Scientist: How does a nanobody grip a helical surface where exposed leucine and phenylalanine sit among charged side chains? The target is dynein light chain from Trichuris.

Target: MPQYANEHDVVALVFWVTNYKPTVELSEMDDEGQNLAIDLAIEALNKQMTERNVAAEIKRGFDNFYGGKWQCIVGREFSSHFDHEPNCFIYYFIGKYAILLWR

Starting nanobody: QLQLVESGGGLVQAGGSMRLSCAASGTIDDYVMGWHRQAPGKQRELVAKIYSTYIRYDDSVKGRFTISRDNTKNTVYLQMNSLKVEDTAVYYCAAIDIYSSDNDYWGQGTQVTVSS

Here is the predicted structure of the unmutated complex.
Amino acid sequence: MPQYANEHDVVALVFWVTNYKPTVELSEMDDEGQNLAIDLAIEALNKQMTERNVAAEIKRGFDNFYGGKWQCIVGREFSSHFDHEPNCFIYYFIGKYAILLWR
Amino acid sequence: QLQLVESGGGLVQAGGSMRLSCAASGTIDDYVMGWHRQAPGKQRELVAKIYSTYIRYDDSVKGRFTISRDNTKNTVYLQMNSLKVEDTAVYYCAAIDIYSSDNDYWGQGTQVTVSS
């Protein structure tokens, strides 16, 4: 599976996820963290379709790689309010799925 | 059951270099591979970890140590440069499935001793 890159890699990205275009809406996270968050979400969506299981896999991946106790919400429409650690927040979309990931 | 075997440790002078290897008994593709170390009387601490192309280092070794992997050999390496006496420890290879909340897999360790 090719790593997510800029929009010029659209052919490879479309091959992997027909409706799974990644869009980072807001981030307090470096590029490597953003890319890992996207990679984990796409992998989870390709294997499991329930939003709960996708959130669990993303959270576990971040716990295992970055440490700490990450939190993750996957859904289509939600409101939220929370505090987070510096550099530990991303709000992004994989296609229609909205994803919040923070610590 | 993933089994991990470290090698390459030994005695080295301060300022010197050493390369550790960790051979895994199976594919490491889905694992966060890492190096941890434990000095006598101290707690085990993370040194470096790698998953796919994603790498993190403890601040105490950043710029001096480099972690890498060779998936065709199921092997992870730790290149240690500019070694200091405080780097003296038993170094352990560890693996955790990126998606799992289960227990880690650990090697038996290799001793690194840095003399002044």

Colleague: It has to cover greasy groups while giving polar ones partners. Every structure and outcome here is computed, not measured. Numbering is sequential along each chain, with no antibody scheme, and replacements are always in the binder.

Scientist: The first trial is Val32Ile/Tyr54Glu/Asp97Asn. On the target, Val32 touches Phe65, Asp97's backbone hydrogen-bonds to Asn64, and Tyr54 lies against Glu32, Asn35, Leu36 and Phe65 while bonding to Asp39.

Colleague: The set is predicted to weaken binding, and no reliable pose emerges. Glutamate may be unwelcome beside the target's acids, though its effect isn't isolated.

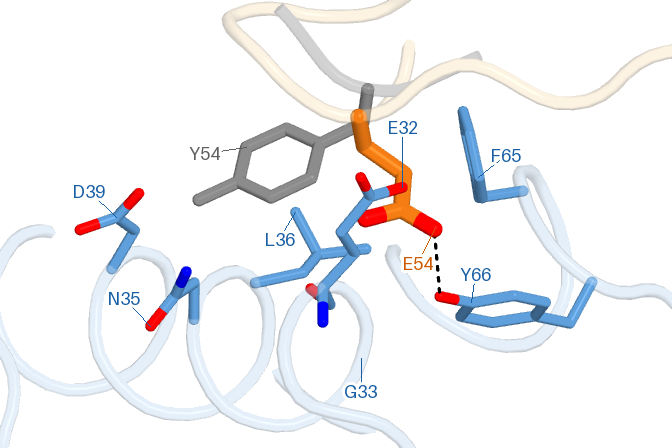
Tyr54Glu near target Glu32, Leu36 and Asp39, with the old side chain gray, the new orange and target residues blue. Each close-up shows one of several predicted models, with close polar atoms joined by dashes; the description keeps to bonds found in a majority of the models.

Scientist: What about Arg56Pro? This CDR2 arginine rests on target Phe65 and Tyr66.

Colleague: It is predicted to destabilize the complex greatly, leaving the pose uncertain. Proline probably sacrifices that packing and may distort the backbone.

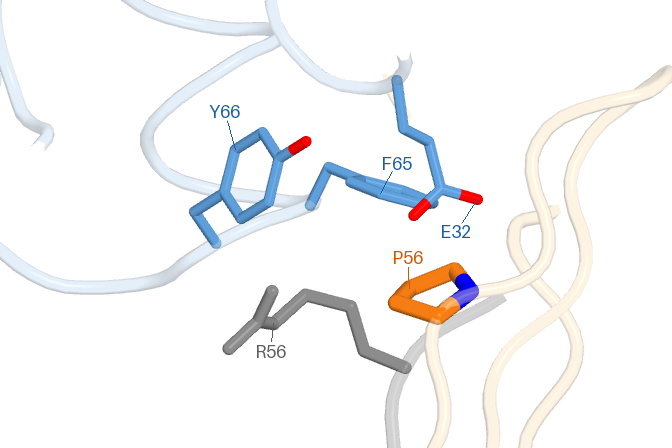
Arg56Pro beside target Phe65 and Tyr66.

Scientist: Val32Thr/Ser100Arg changes the valine on target Phe65 and a serine whose backbone bonds to target Asn64.

Colleague: Binding is predicted to weaken sharply, with no dependable structure. Either polarity beside the ring or bulk in CDR3 could be responsible.

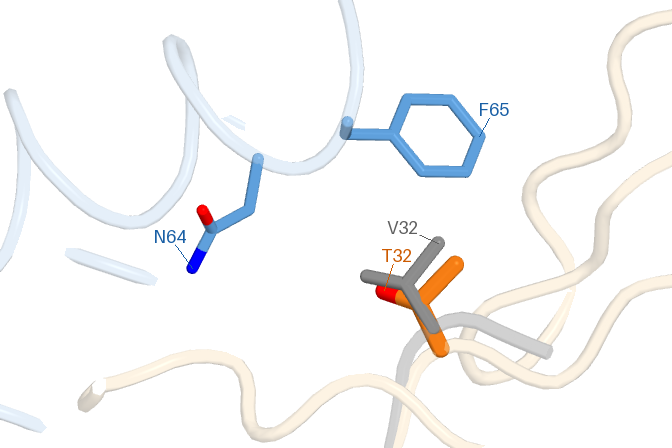
Val32Thr with target Asn64 and Phe65.

Scientist: And Tyr51Ile/Tyr54Ile/Ile55Trp? Both tyrosines cover target Leu36 and Phe65, while Ile55 grazes target Glu32 and Phe65.

Colleague: This is predicted to weaken binding severely. Losing aromatic cover is a plausible cause, but no trustworthy pose supports it.

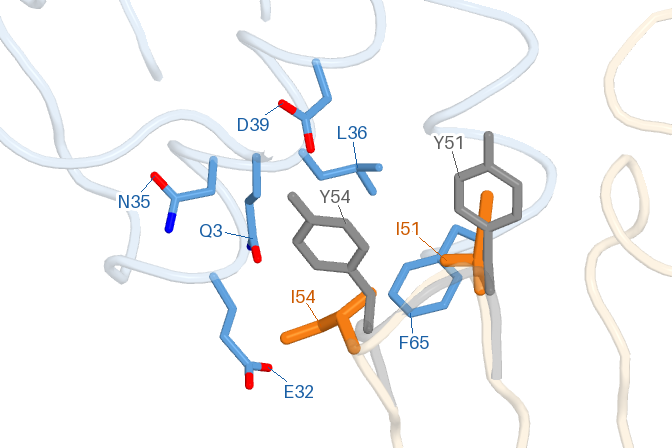
Tyr51Ile/Tyr54Ile laid onto the earlier pose, near target Leu36 and Phe65.

Scientist: Next is Tyr54Phe/Arg56His/Tyr99Val. On the target, Tyr54 bonds to Asp39, Arg56 meets the aromatic pair, and Tyr99 touches Glu57 while its backbone bonds to Arg60.

Colleague: Together they are predicted to destabilize the complex strongly, and its geometry is unresolved. Phenylalanine's missing hydroxyl may matter, as may either other replacement.

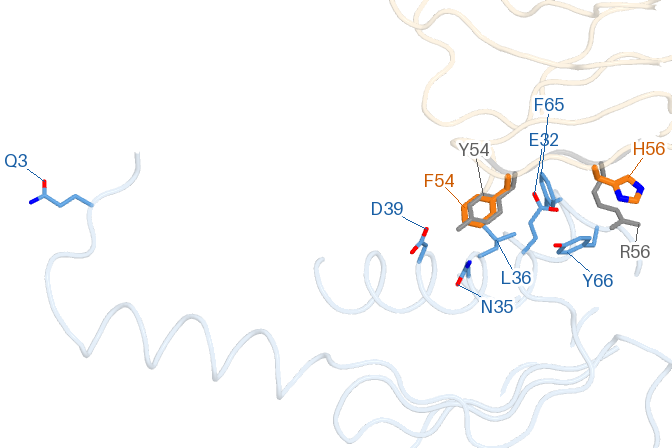
Tyr54Phe/Arg56His with target Asp39, Phe65 and Tyr66.

Scientist: What does Ile98Asn do? Ile98 sits against target Gly61, and its backbone bonds to that glycine and target Asn64.

Colleague: It is predicted to weaken binding greatly, with no settled pose. Glycine leaves an open patch on the helix that probably prefers nonpolar cover.

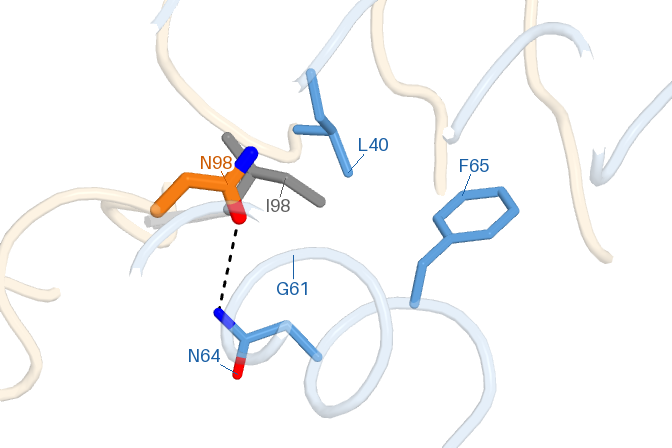
Ile98Asn near target Leu40, Gly61 and Asn64.

Scientist: And Ile98Val, over that same glycine?

Colleague: That too is predicted to weaken binding greatly, again without a reliable structure. Valine is just one carbon smaller, so shape seems to matter as well.

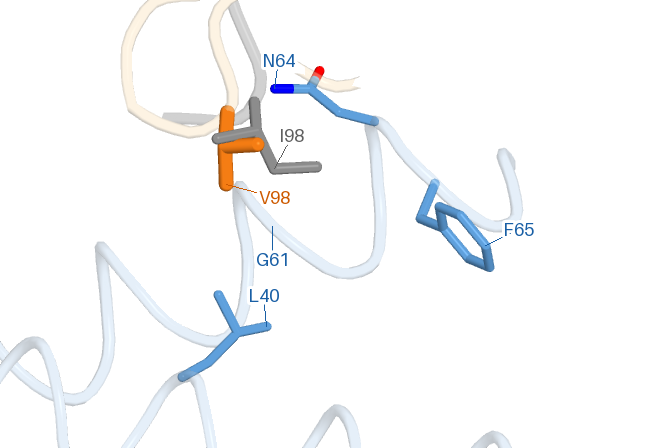
Ile98Val near target Leu40, Gly61 and Asn64.

Scientist: Arg56Asn/Tyr99Ile replaces the arginine on target Phe65 and Tyr66, and the tyrosine by target Glu57 and Arg60.

Colleague: Predicted binding is about unchanged, so the start remains the working design. Asn56 keeps target Phe65 and Ile99 keeps target Glu57, suggesting that neither original side chain is indispensable.

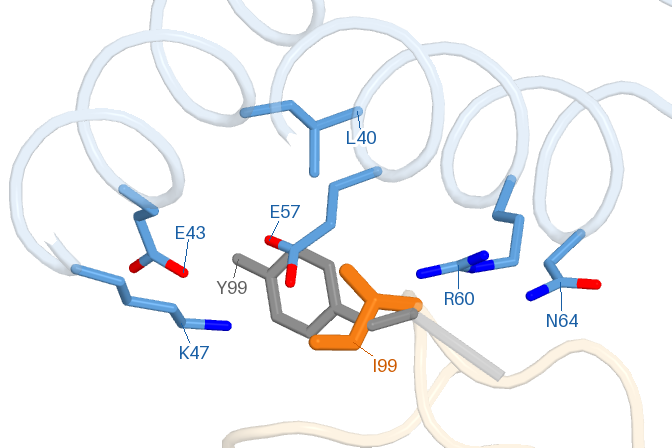
Tyr99Ile with target Glu57 and Arg60.

Scientist: What if that tyrosine on target Glu57 changes alone, as Tyr99Arg?

Colleague: This is predicted to strengthen binding and becomes the working design. Arg99 forms salt bridges with target Glu43 and Glu57, which probably outweigh repulsion from target Lys47.

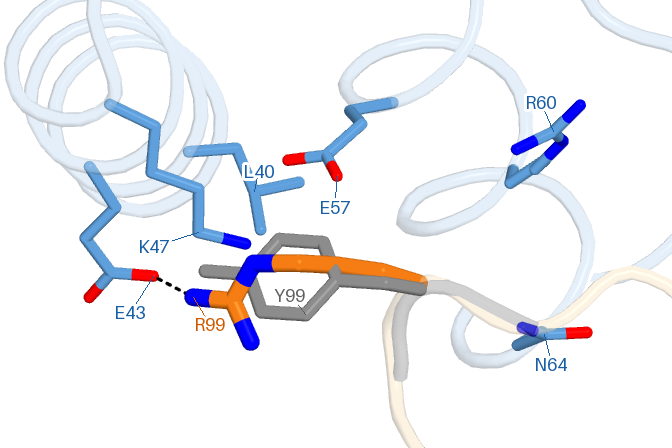
Tyr99Arg among target Glu43, Lys47 and Glu57.

Scientist: Then comes Ile50Val/Asp97Ser/Ser100Ala. Ile50 brushes target Phe65, and the other two bond to target Asn64 through their backbones.

Colleague: The combination is predicted to destabilize the complex. Ser97 keeps its bond, but Ala100 doesn't, and binder Ile98 loses its backbone bonds. Binder Tyr51 gains target Leu40, apparently too little to offset a loosened CDR3.

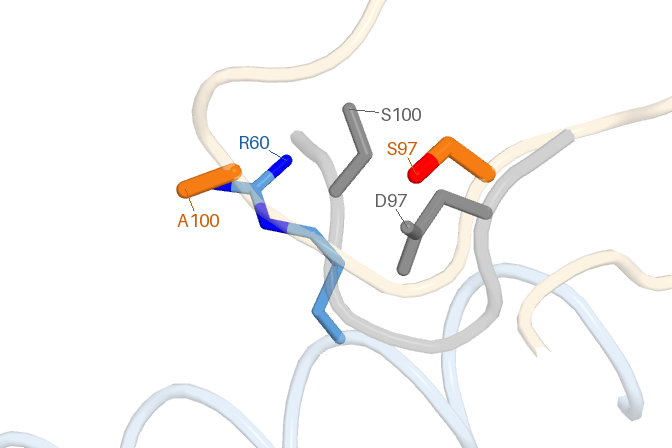
Asp97Ser/Ser100Ala near target Arg60, with the old binder laid onto the new pose.

Scientist: How about Lys49Trp/Arg99Glu? Lys49 bonds to the backbone of target Asn64 and Phe65, and Arg99 bridges the target glutamates.

Colleague: The pair is predicted to weaken binding drastically, with no credible pose. Tryptophan cannot mimic lysine's amine, and glutamate would face like charges, so either could contribute.

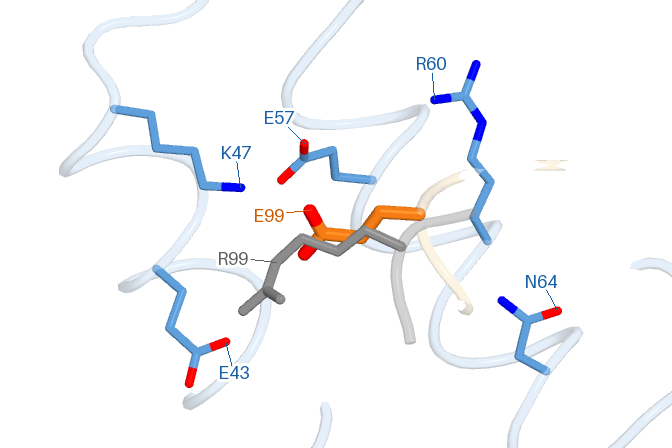
Arg99Glu laid onto the earlier pose, near target Glu43 and Glu57.

Scientist: Ser101Gln changes a serine that only skims target Arg60.

Colleague: Binding is predicted to stay much the same. Glutamine settles against that arginine to no evident benefit and isn't kept.

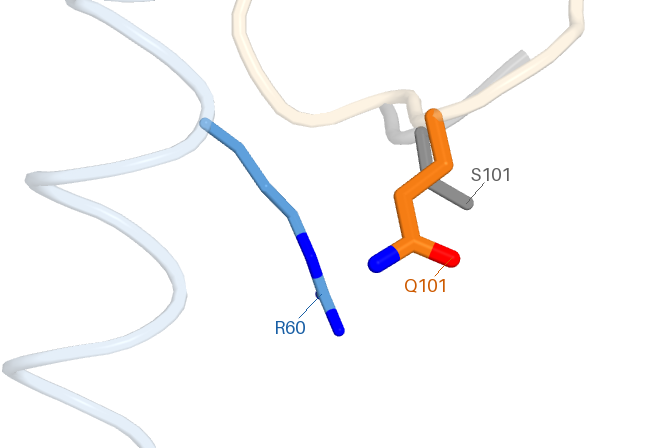
Ser101Gln beside target Arg60.

Scientist: And Tyr54Asn/Asp97Asn/Ser101Phe? The old residues respectively meet the target's Leu36 patch, Asn64 and, faintly, Arg60.

Colleague: They are predicted to destabilize the complex severely, leaving no clear pose. Every set replacing Tyr54 so far fares poorly, which implicates it without isolating it.

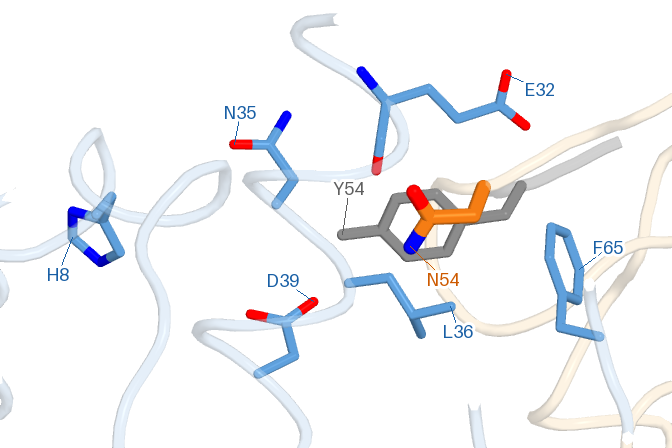
Tyr54Asn with target Asn35, Leu36 and Asp39.

Scientist: In Val32Leu/Asp97Ser, the valine touches target Asn64 and Phe65, and the aspartate's backbone bonds to that asparagine.

Colleague: Predicted stability hardly moves, and the working design stands. Leu32 keeps both contacts and binder Arg56 gains a salt bridge to target Glu32, perhaps balancing backbone bonds lost at binder positions 97 and 98.

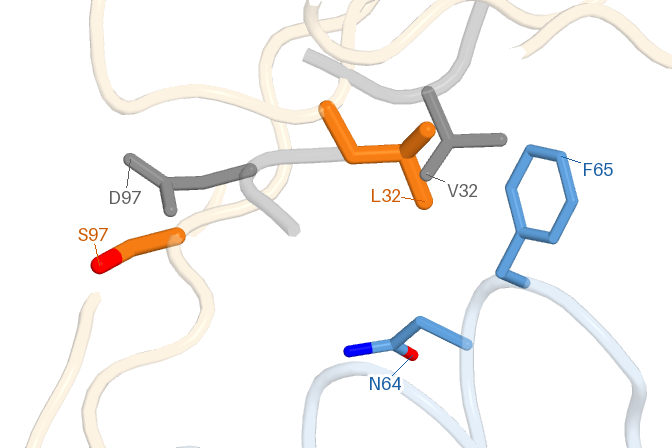
Val32Leu/Asp97Ser with target Asn64 and Phe65.

Scientist: What of Ser52Arg/Ile98Val? Ser52 has no lasting target contact, and Ile98 covers target Gly61.

Colleague: This is predicted to weaken binding. Arg52 pairs with target Glu43, but binder Arg99 loses that bridge. Val98 still touches the glycine without their backbone bond, consistent with valine fitting less well.

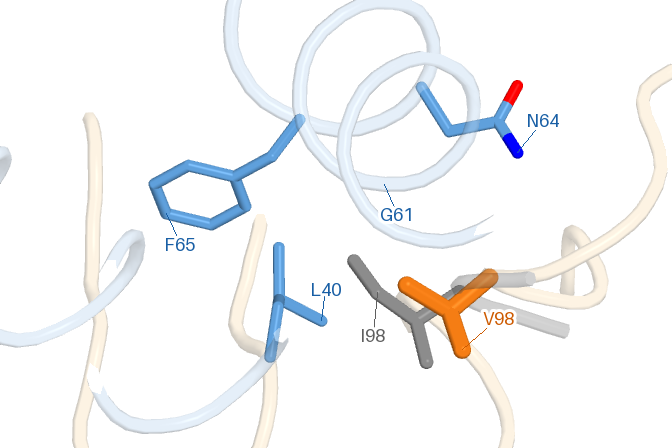
Ile98Val beside target Gly61 and Asn64.

Scientist: Ser52Lys/Asp102Ser/Asp104Thr replaces three residues that lack steady target contacts.

Colleague: The set is predicted to stabilize the complex and is carried forward. Lys52 forms a salt bridge with target Glu43, while Ser102 and Thr104 still have no steady partner. The bridge may help, as may shedding negative charge opposite an acidic site.

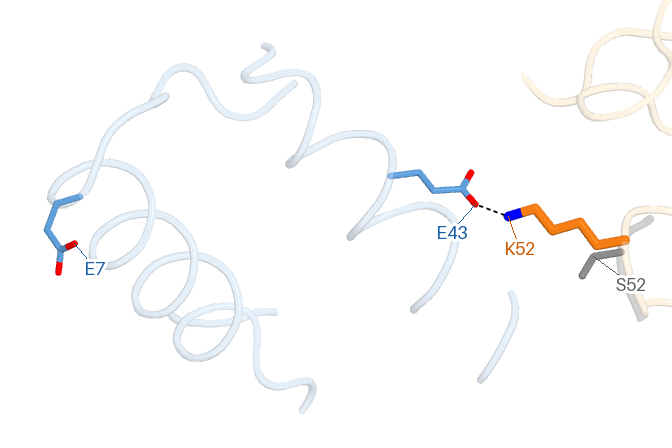
Ser52Lys with target Glu7 and Glu43.

Scientist: And Asp97Leu/Arg99Ser? On the target, Asp97's backbone bonds to Asn64, while Arg99 now bridges to Glu43, touches Glu57 and lies near Lys47.

Colleague: Binding is predicted to strengthen, and both replacements stay. Leu97 retains the backbone bond, and Ser99 touches target Glu57 and bonds to its backbone. With binder Lys52 serving target Glu43, arginine may be dispensable, though leucine could equally explain the gain.

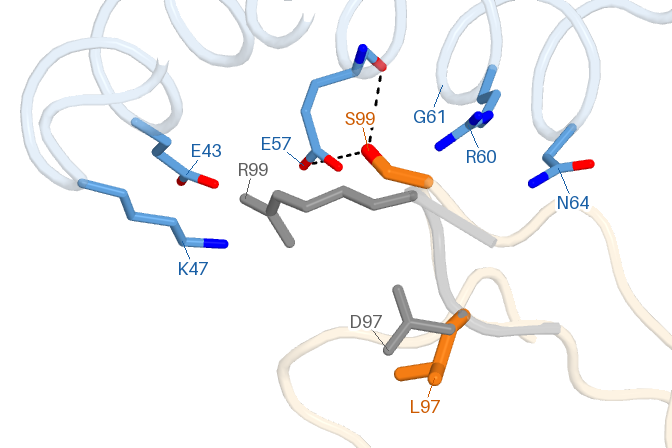
Asp97Leu/Arg99Ser near target Glu43, Glu57 and Asn64.

Scientist: Which design comes out best overall?

Colleague: The one carrying Ser52Lys/Asp97Leu/Tyr99Ser/Asp102Ser/Asp104Thr, which together are predicted to strengthen binding greatly over the start.

Final nanobody: QLQLVESGGGLVQAGGSMRLSCAASGTIDDYVMGWHRQAPGKQRELVAKIYKTYIRYDDSVKGRFTISRDNTKNTVYLQMNSLKVEDTAVYYCAAILISSSSNTYWGQGTQVTVSS

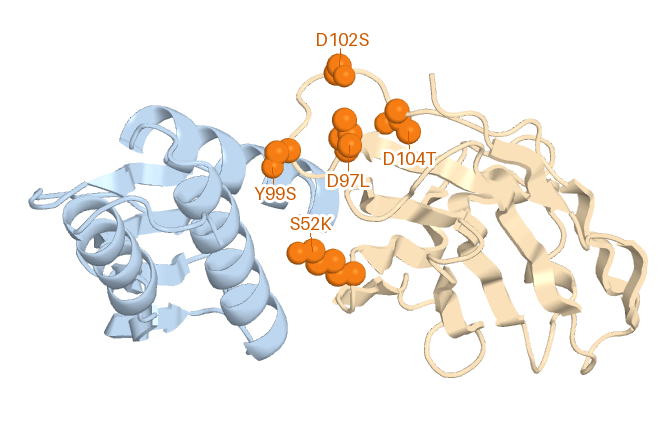
The final complex, with the target pale blue, the binder pale orange and side chains that differ from the start as orange spheres.

Scientist: So what does this target want from a binder?

Colleague: The predictions favor aromatic cover of target Leu36 and Phe65 by binder Tyr51 and Tyr54, with the latter bonding to target Asp39. Binder Val32, Lys49 and Arg56 surround that same phenylalanine. In CDR3, they favor Ile98 over target Gly61 and backbone bonds to target Asn64. They also favor a positive partner for target Glu43, here binder Lys52 alongside a small polar Ser99, and possibly fewer CDR3 acids. They disfavor proline at binder position 56 and asparagine or valine at 98. Less certainly, since these come only in combinations, they argue against replacing Tyr54 or pointing glutamate at the target's acids.